# Side-chain changes in a nanobody designed against a ParE-like toxin

The starting design is a 123-residue nanobody modelled across the helices and strands of a ParE-like toxin domain protein from a bacterial type II toxin-antitoxin system. All structures and effects on binding are computed predictions, not measurements.

Target: MTDIKIWQMPAFKKAYKKLPSTHMLVVDEAIRAIVNNPSIGEEKKGDLSGVSVYKFKINHQQMLLAYEWDYENRILLALGVHENFYRDLKGKQ

Starting design: EVQLVESGGGVVQPGGSLRLSCAASGFTIRGFTLYWYRQAAGIERELIASITVRGKQIYVDSVKGRFTISRDNSENTMYLQMNSLRAEDTGLYYCTAWDFSPDSDVSNAREYWGQGTLVTVSS

Predicted starting complex, target first:
Amino acid sequence: MTDIKIWQMPAFKKAYKKLPSTHMLVVDEAIRAIVNNPSIGEEKKGDLSGVSVYKFKINHQQMLLAYEWDYENRILLALGVHENFYRDLKGKQ
Amino acid sequence: EVQLVESGGGVVQPGGSLRLSCAASGFTIRGFTLYWYRQAAGIERELIASITVRGKQIYVDSVKGRFTISRDNSENTMYLQMNSLRAEDTGLYYCTAWDFSPDSDVSNAREYWGQGTLVTVSS
Repeated sequence: MTDIKIWQMPAFKKAYKKLPSTHMLVVDEAIRAIVNNPSIGEEKKGDLSGVSVYKFKINHQQMLLAYEWDYENRILLALGVHENFYRDLKGKQ
Repeated sequence: EVQLVESGGGVVQPGGSLRLSCAASGFTIRGFTLYWYRQAAGIERELIASITVRGKQIYVDSVKGRFTISRDNSENTMYLQMNSLRAEDTGLYYCTAWDFSPDSDVSNAREYWGQGTLVTVSS
């Protein structure tokens, strides 16, 4: 059985810990989806080449989860709302 | 051999109570986030409750105030106390253990599932 590792980068950890408790359940499901099917997110190009972004909703709010992946790894980079997400992601990877 | 085994399901009248157990063997639950899901016939499986490594309980609105999730790491078992049961609570109840913690920089994405225990709420 192949063991997949989930890595949490500082920006993701910080954002996750700020979530209301019930939102954590939805984000947990999003992480599971990425673990099970890492192609679920949109692969980005240009300055964000190598990064995938999975979009999902909590209630009526769109959330974005940025990650990288390979065969045995899922690297959770950032979690945020649409408005500032890409600017913050490009700042310093 | 790794297993999660649910027990405690059964037939109960509306307003009644049941206590489900989820016993783990082959691994220790201490480092895992634990979840209860349920699935009614013809409906997609629904996450209803979780309990973190540190014991924080989280519920969906439909069960909040009626269900209580708990864990006993020394018995390697998780529980779901279900009170004030309603017909819409009928379904298969699954426990899961997921090796993920917001307190860790790295987790193994190991997820274990039980086979389910049936809860039927009918008069």

Numbering is sequential along each chain, not by an antibody scheme. The binder's CDR3 pairs its backbone with target I4, I6 and Q8, sets W98 and F100 against target I6 and I31, and forms salt bridges with target D3, K13, K17 and R32. Binder Y35, Y37, L47, K56 and I58 meet the target's helical stretch from S21 to R32. Each step mutates the working design, the best so far.

## 1. F to W at position 100

Binder F100, in CDR3, touches target I6, Q8 and I31. With tryptophan, predicted affinity is higher, and the mutation is kept. The larger ring retains those contacts, reaches target Y16 and L76, and hydrogen-bonds to target D28. Fuller packing and the ring's NH donor probably outweigh a lost backbone bond between binder A109 and target I4.

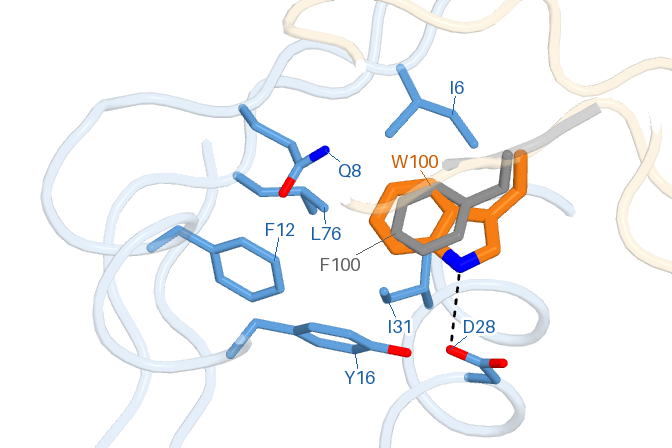
F (gray) to W (orange) at position 100, with target residues including Y16, D28 and L76 in blue. The close-ups each come from a single predicted structure, whose polar contacts are dashed; the description keeps to bonds found in a majority of the models.

## 2. V to I at position 106

Binder V106, in CDR3, rests against target strand residues K5 and W7. On this prediction, isoleucine would make binding little different, so valine stays. Isoleucine meets the same residues, suggesting that its extra carbon adds little.

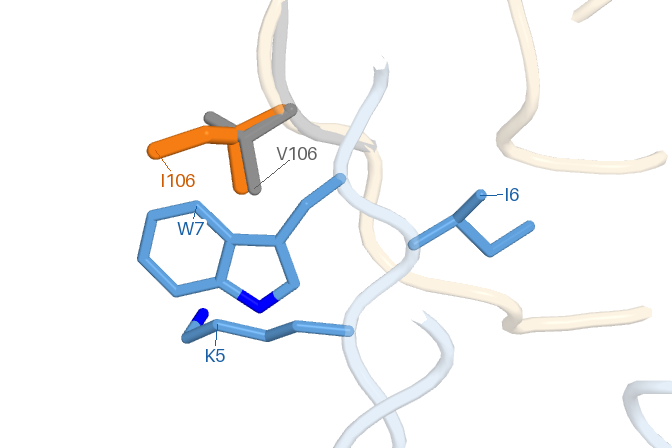
V to I at position 106, beside target K5 and W7.

## 3. W to H at position 98

Binder W98, in CDR3, contacts target D28, I31 and R32. If histidine replaced it, binding would probably be compromised, and the mutation is dropped. Of those partners, histidine retains only R32. The smaller, more polar ring likely covers the hydrophobic surface at target I31 poorly.

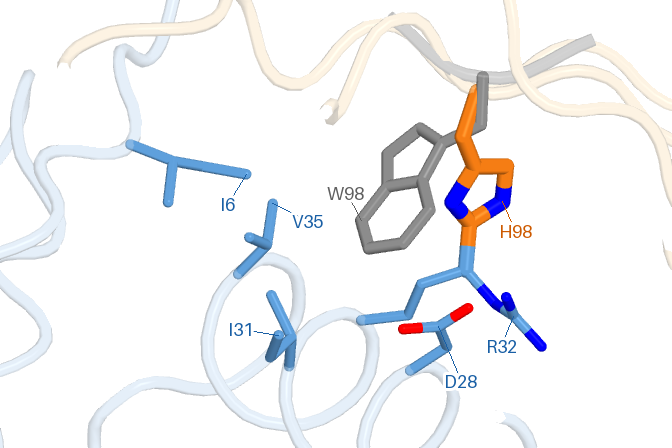
W to H at position 98, with target D28, I31 and R32.

## 4. P to D at position 102

Binder P102, in CDR3, leans on target Y16 and shares a backbone hydrogen bond with target Q8. The aspartate variant is predicted to bind about as strongly as the working design, which stands. It keeps the Y16 contact and loses the Q8 bond, apparently at little net cost.

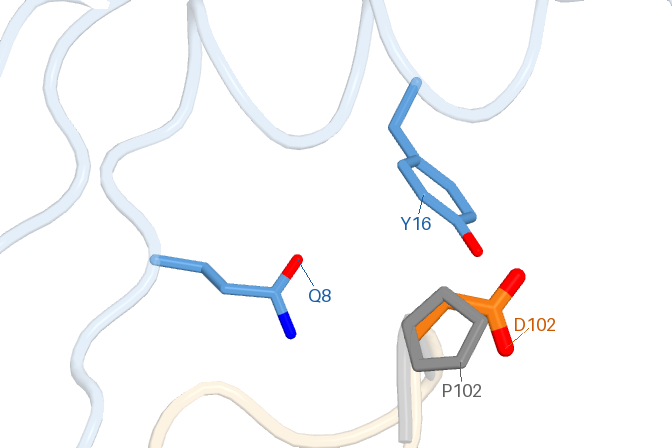
P to D at position 102, near target Q8 and Y16.

## 5. W to F at position 98

Binder W98 still lies against target D28, I31 and R32. The phenylalanine variant's computed affinity is higher, and it becomes the working design. F98 trades target D28 for I6, while binder E111 gains a hydrogen bond to target N36. Given the histidine result, the site seems to prefer a ring that is nonpolar as well as compact.

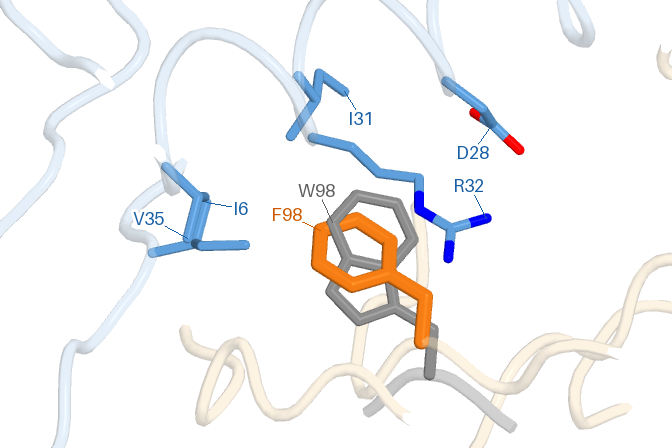
W to F at position 98, with target I6, I31 and R32.

## 6. A to L at position 97

Binder A97, at the base of CDR3, only grazes target R32. Leucine is predicted to make binding much weaker and is set aside. It too hardly reaches R32, while binder Y37 loses packing against target E29 and binder S101 its bond to target Q8. The added bulk may displace neighbouring residues.

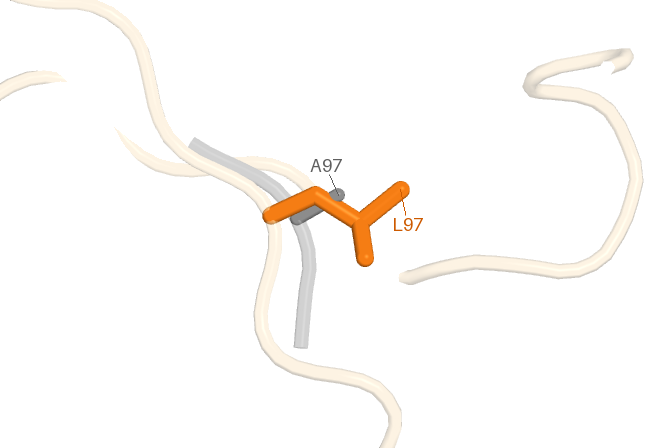
A to L at binder position 97.

## 7. D to M at position 99

Binder D99, in CDR3, has marginal contact with target I6. With methionine, binding would probably suffer, so aspartate remains. Methionine finds no lasting partner on the target, and the contacts do not explain the decline.

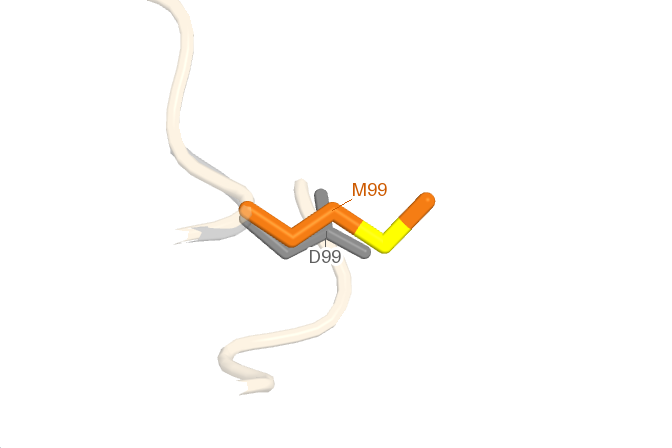
D to M at binder position 99.

## 8. S to N at position 107

Binder S107, in CDR3, pairs backbone to backbone with target I6. The asparagine variant is expected to bind about equally well and is not adopted. The pairing persists, presumably because it does not depend on the side chain.

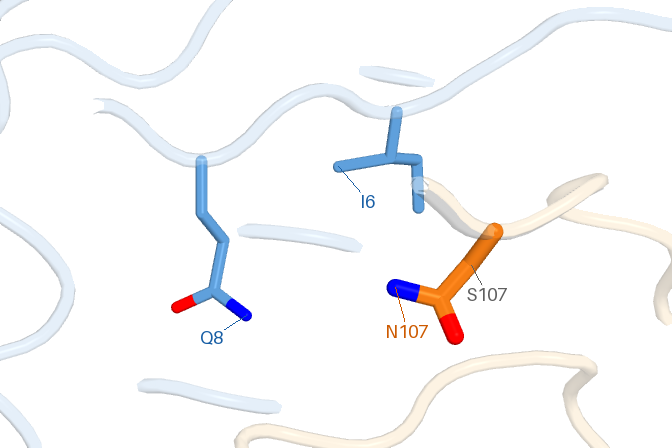
S to N at position 107, alongside target I6 and Q8.

## 9. R to P at position 110

Binder R110, in CDR3, forms a salt bridge with target D3. With proline, modelled affinity is far lower, so arginine stays. The bridge disappears, as does the packing of binder Y37 against target E29. Losing the charge pair is a likely cause, though proline may also distort the loop.

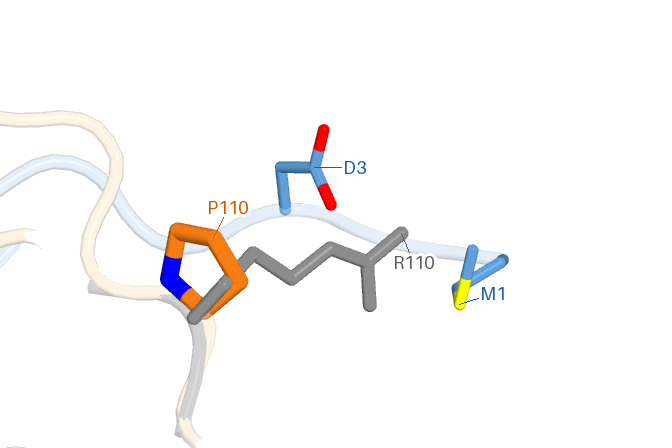
R to P at position 110, near target M1 and D3.

## 10. S to T at position 104

Binder S104, in CDR3, shares a backbone hydrogen bond with target Q8. On this prediction, threonine would leave binding much the same, and serine is retained. That bond survives, although binder P102 loses its own to Q8. The added methyl group seems to contribute little.

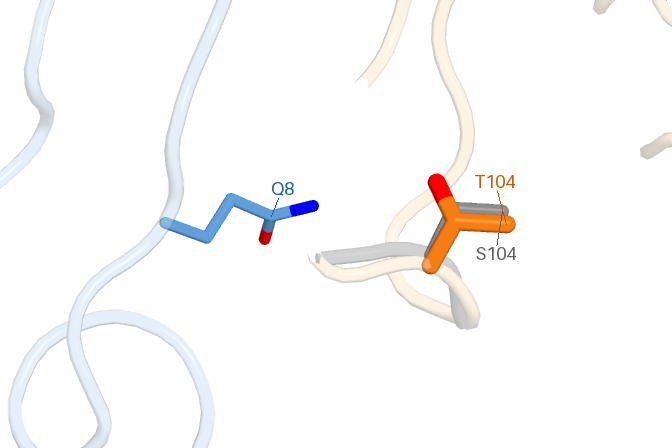
S to T at position 104, beside target Q8.

## 11. S to D at position 101

Binder S101, in CDR3, also shares a backbone hydrogen bond with target Q8. Aspartate is expected to improve binding and is carried forward. D101 merely brushes Q8, but binder D103 gains a backbone hydrogen bond with target K13, and binder S107 settles against target I6. The benefit may be indirect, through the loop's shape.

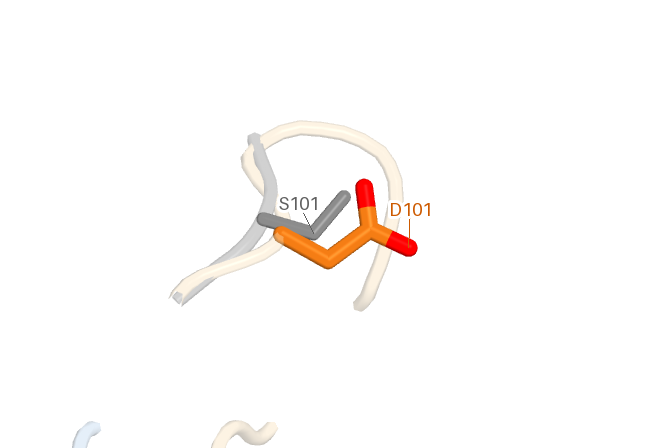
S to D at binder position 101.

## 12. W to L at position 100

Binder W100 contacts target I6, Q8, Y16, I31 and L76 and hydrogen-bonds to target D28. The leucine variant is predicted to bind less strongly and is discarded. Leucine only skims I6, Q8, D28 and I31. Being hydrophobic appears insufficient without tryptophan's reach and hydrogen-bond donor.

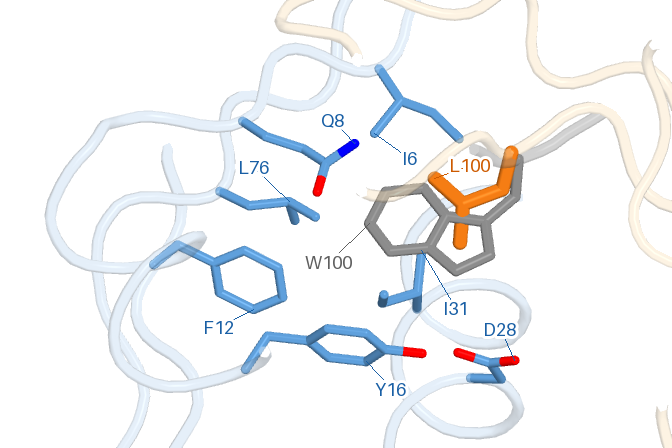
W to L at position 100, among target I6, Y16, D28 and L76.

## 13. Y to I at position 59

Binder Y59, in CDR2, lightly touches target T22 and L25. With isoleucine, computed affinity is about the same, and tyrosine stays. Isoleucine grazes only T22, which binder I58 now also contacts. The position seems too peripheral to matter much.

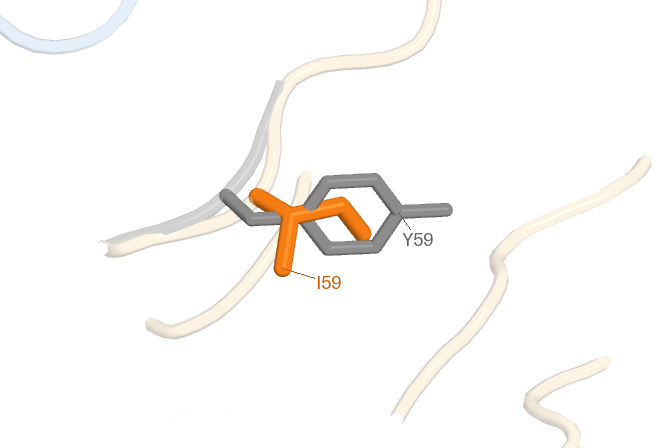
Y to I at binder position 59.

## 14. W to V at position 100

Binder W100 spans the target from strand residues I6, Q8 and L76 to helical Y16, D28 and I31. Valine is predicted to make binding much weaker, so tryptophan remains. Only faint contacts with I6 and Q8 survive here. Shorter than leucine, valine probably leaves even more of the pocket empty.

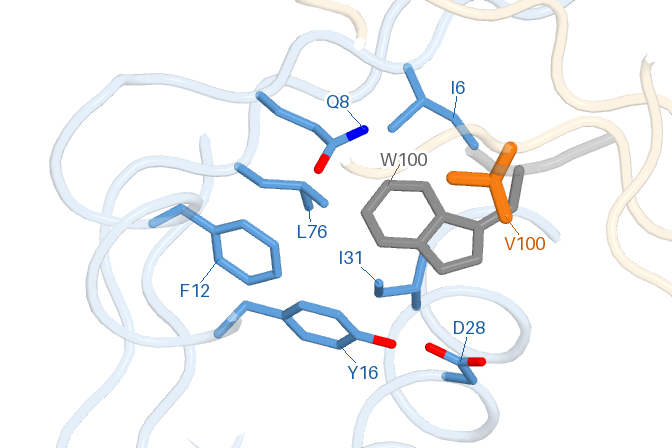
W to V at position 100, among target I6, Q8, Y16 and D28.

## 15. T to D at position 96

Binder T96, at the start of CDR3, touches and hydrogen-bonds to target R32. With aspartate, predicted binding is essentially unaffected, and threonine stays. D96 forms a salt bridge with R32, and binder Y37 also bonds to that arginine, but binder E111 loses its bond to target N36. These changes may cancel.

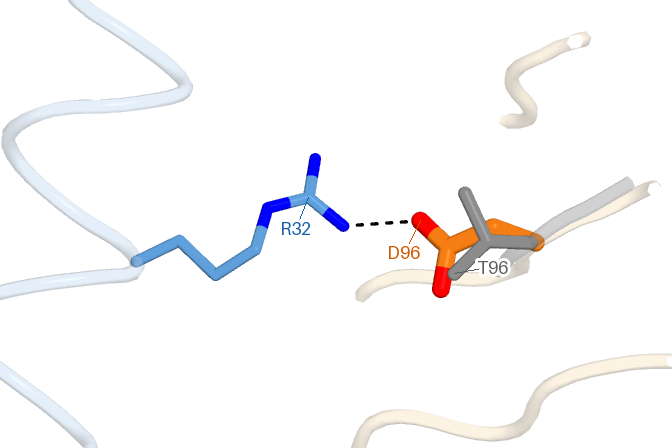
T to D at position 96, beside target R32.

## 16. S to E at position 104

Binder S104 meets target Q8 through a backbone hydrogen bond. The glutamate variant is modelled as binding about as strongly as the working design, which is unchanged. The bond persists, as with threonine, suggesting that the side chain matters little here.

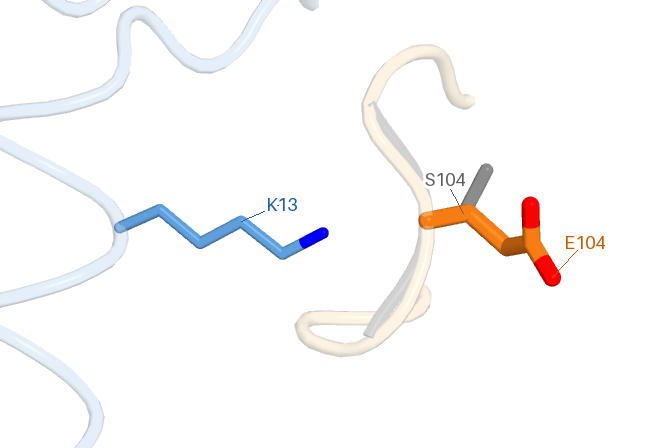
S to E at position 104, near target K13.

## 17. Y to R at position 35

Binder Y35, in CDR1, lies against target D28 and hydrogen-bonds to it. With arginine, predicted affinity is far lower, and the mutation is dropped. R35 forms salt bridges with target D28 and E29 but sits near positively charged target R32. Binder T96 loses its hold on R32, and binder I58 its contact with target M24. Repulsion and lost packing plausibly outweigh the new bridges.

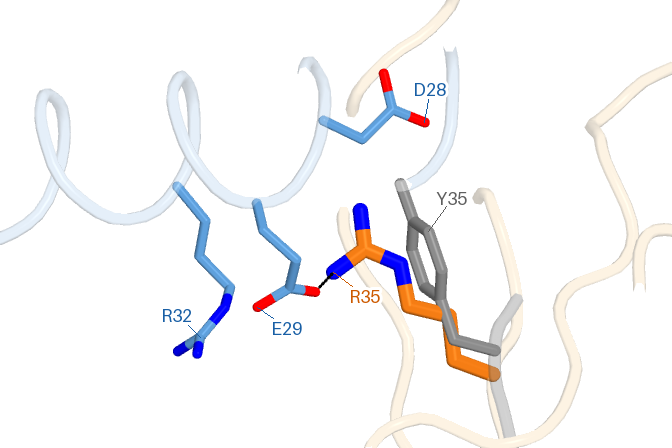
Y to R at position 35, with target D28, E29 and R32.

## 18. A to D at position 97

Binder A97 makes only glancing contact with target R32. On this prediction, aspartate would make binding much weaker, so alanine stays. D97 forms no salt bridge with R32, and binder T96 and S107 lose packing against target R32 and I6, respectively. Since leucine also fares badly, there may be room only for a small side chain.

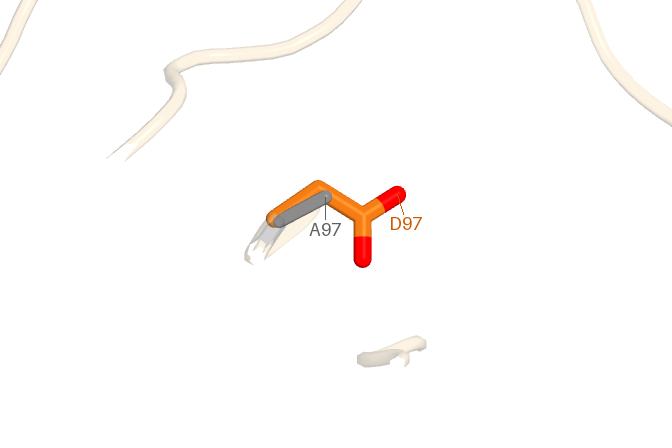
A to D at binder position 97.

## What the target wants from a binder

The best design overall, from step 11, combines W to F at position 98, F to W at position 100 and S to D at position 101. It is predicted to bind far better than the start, with a confidently modelled interface.

Final design: EVQLVESGGGVVQPGGSLRLSCAASGFTIRGFTLYWYRQAAGIERELIASITVRGKQIYVDSVKGRFTISRDNSENTMYLQMNSLRAEDTGLYYCTAFDWDPDSDVSNAREYWGQGTLVTVSS

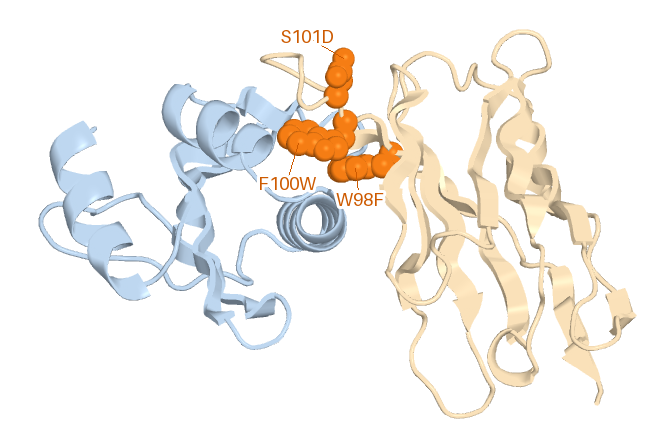
The final complex, with the target pale blue, the binder pale orange and side chains that differ from the start as orange spheres.

The predictions favor two distinct aromatic residues around target I6 and I31: a compact, nonpolar phenylalanine at binder position 98, and a tryptophan at 100 that reaches target Y16 and L76 and bonds to target D28. Around them, they favor tyrosine at 35 against target D28, arginine at 110 facing target D3, and a CDR3 backbone paired with target I6 and Q8. Alanine at 97 and aspartates at 99 and 101 are preferred despite scant contact, perhaps because they support the loop.

Binder positions 59, 96, 102, 104, 106 and 107 tolerate the substitutions tried, without clear gain. The predictions disfavor smaller aliphatic residues at 100, histidine at 98, bulk or negative charge at 97, methionine at 99, proline at 110, and arginine at 35, where its charge approaches target R32.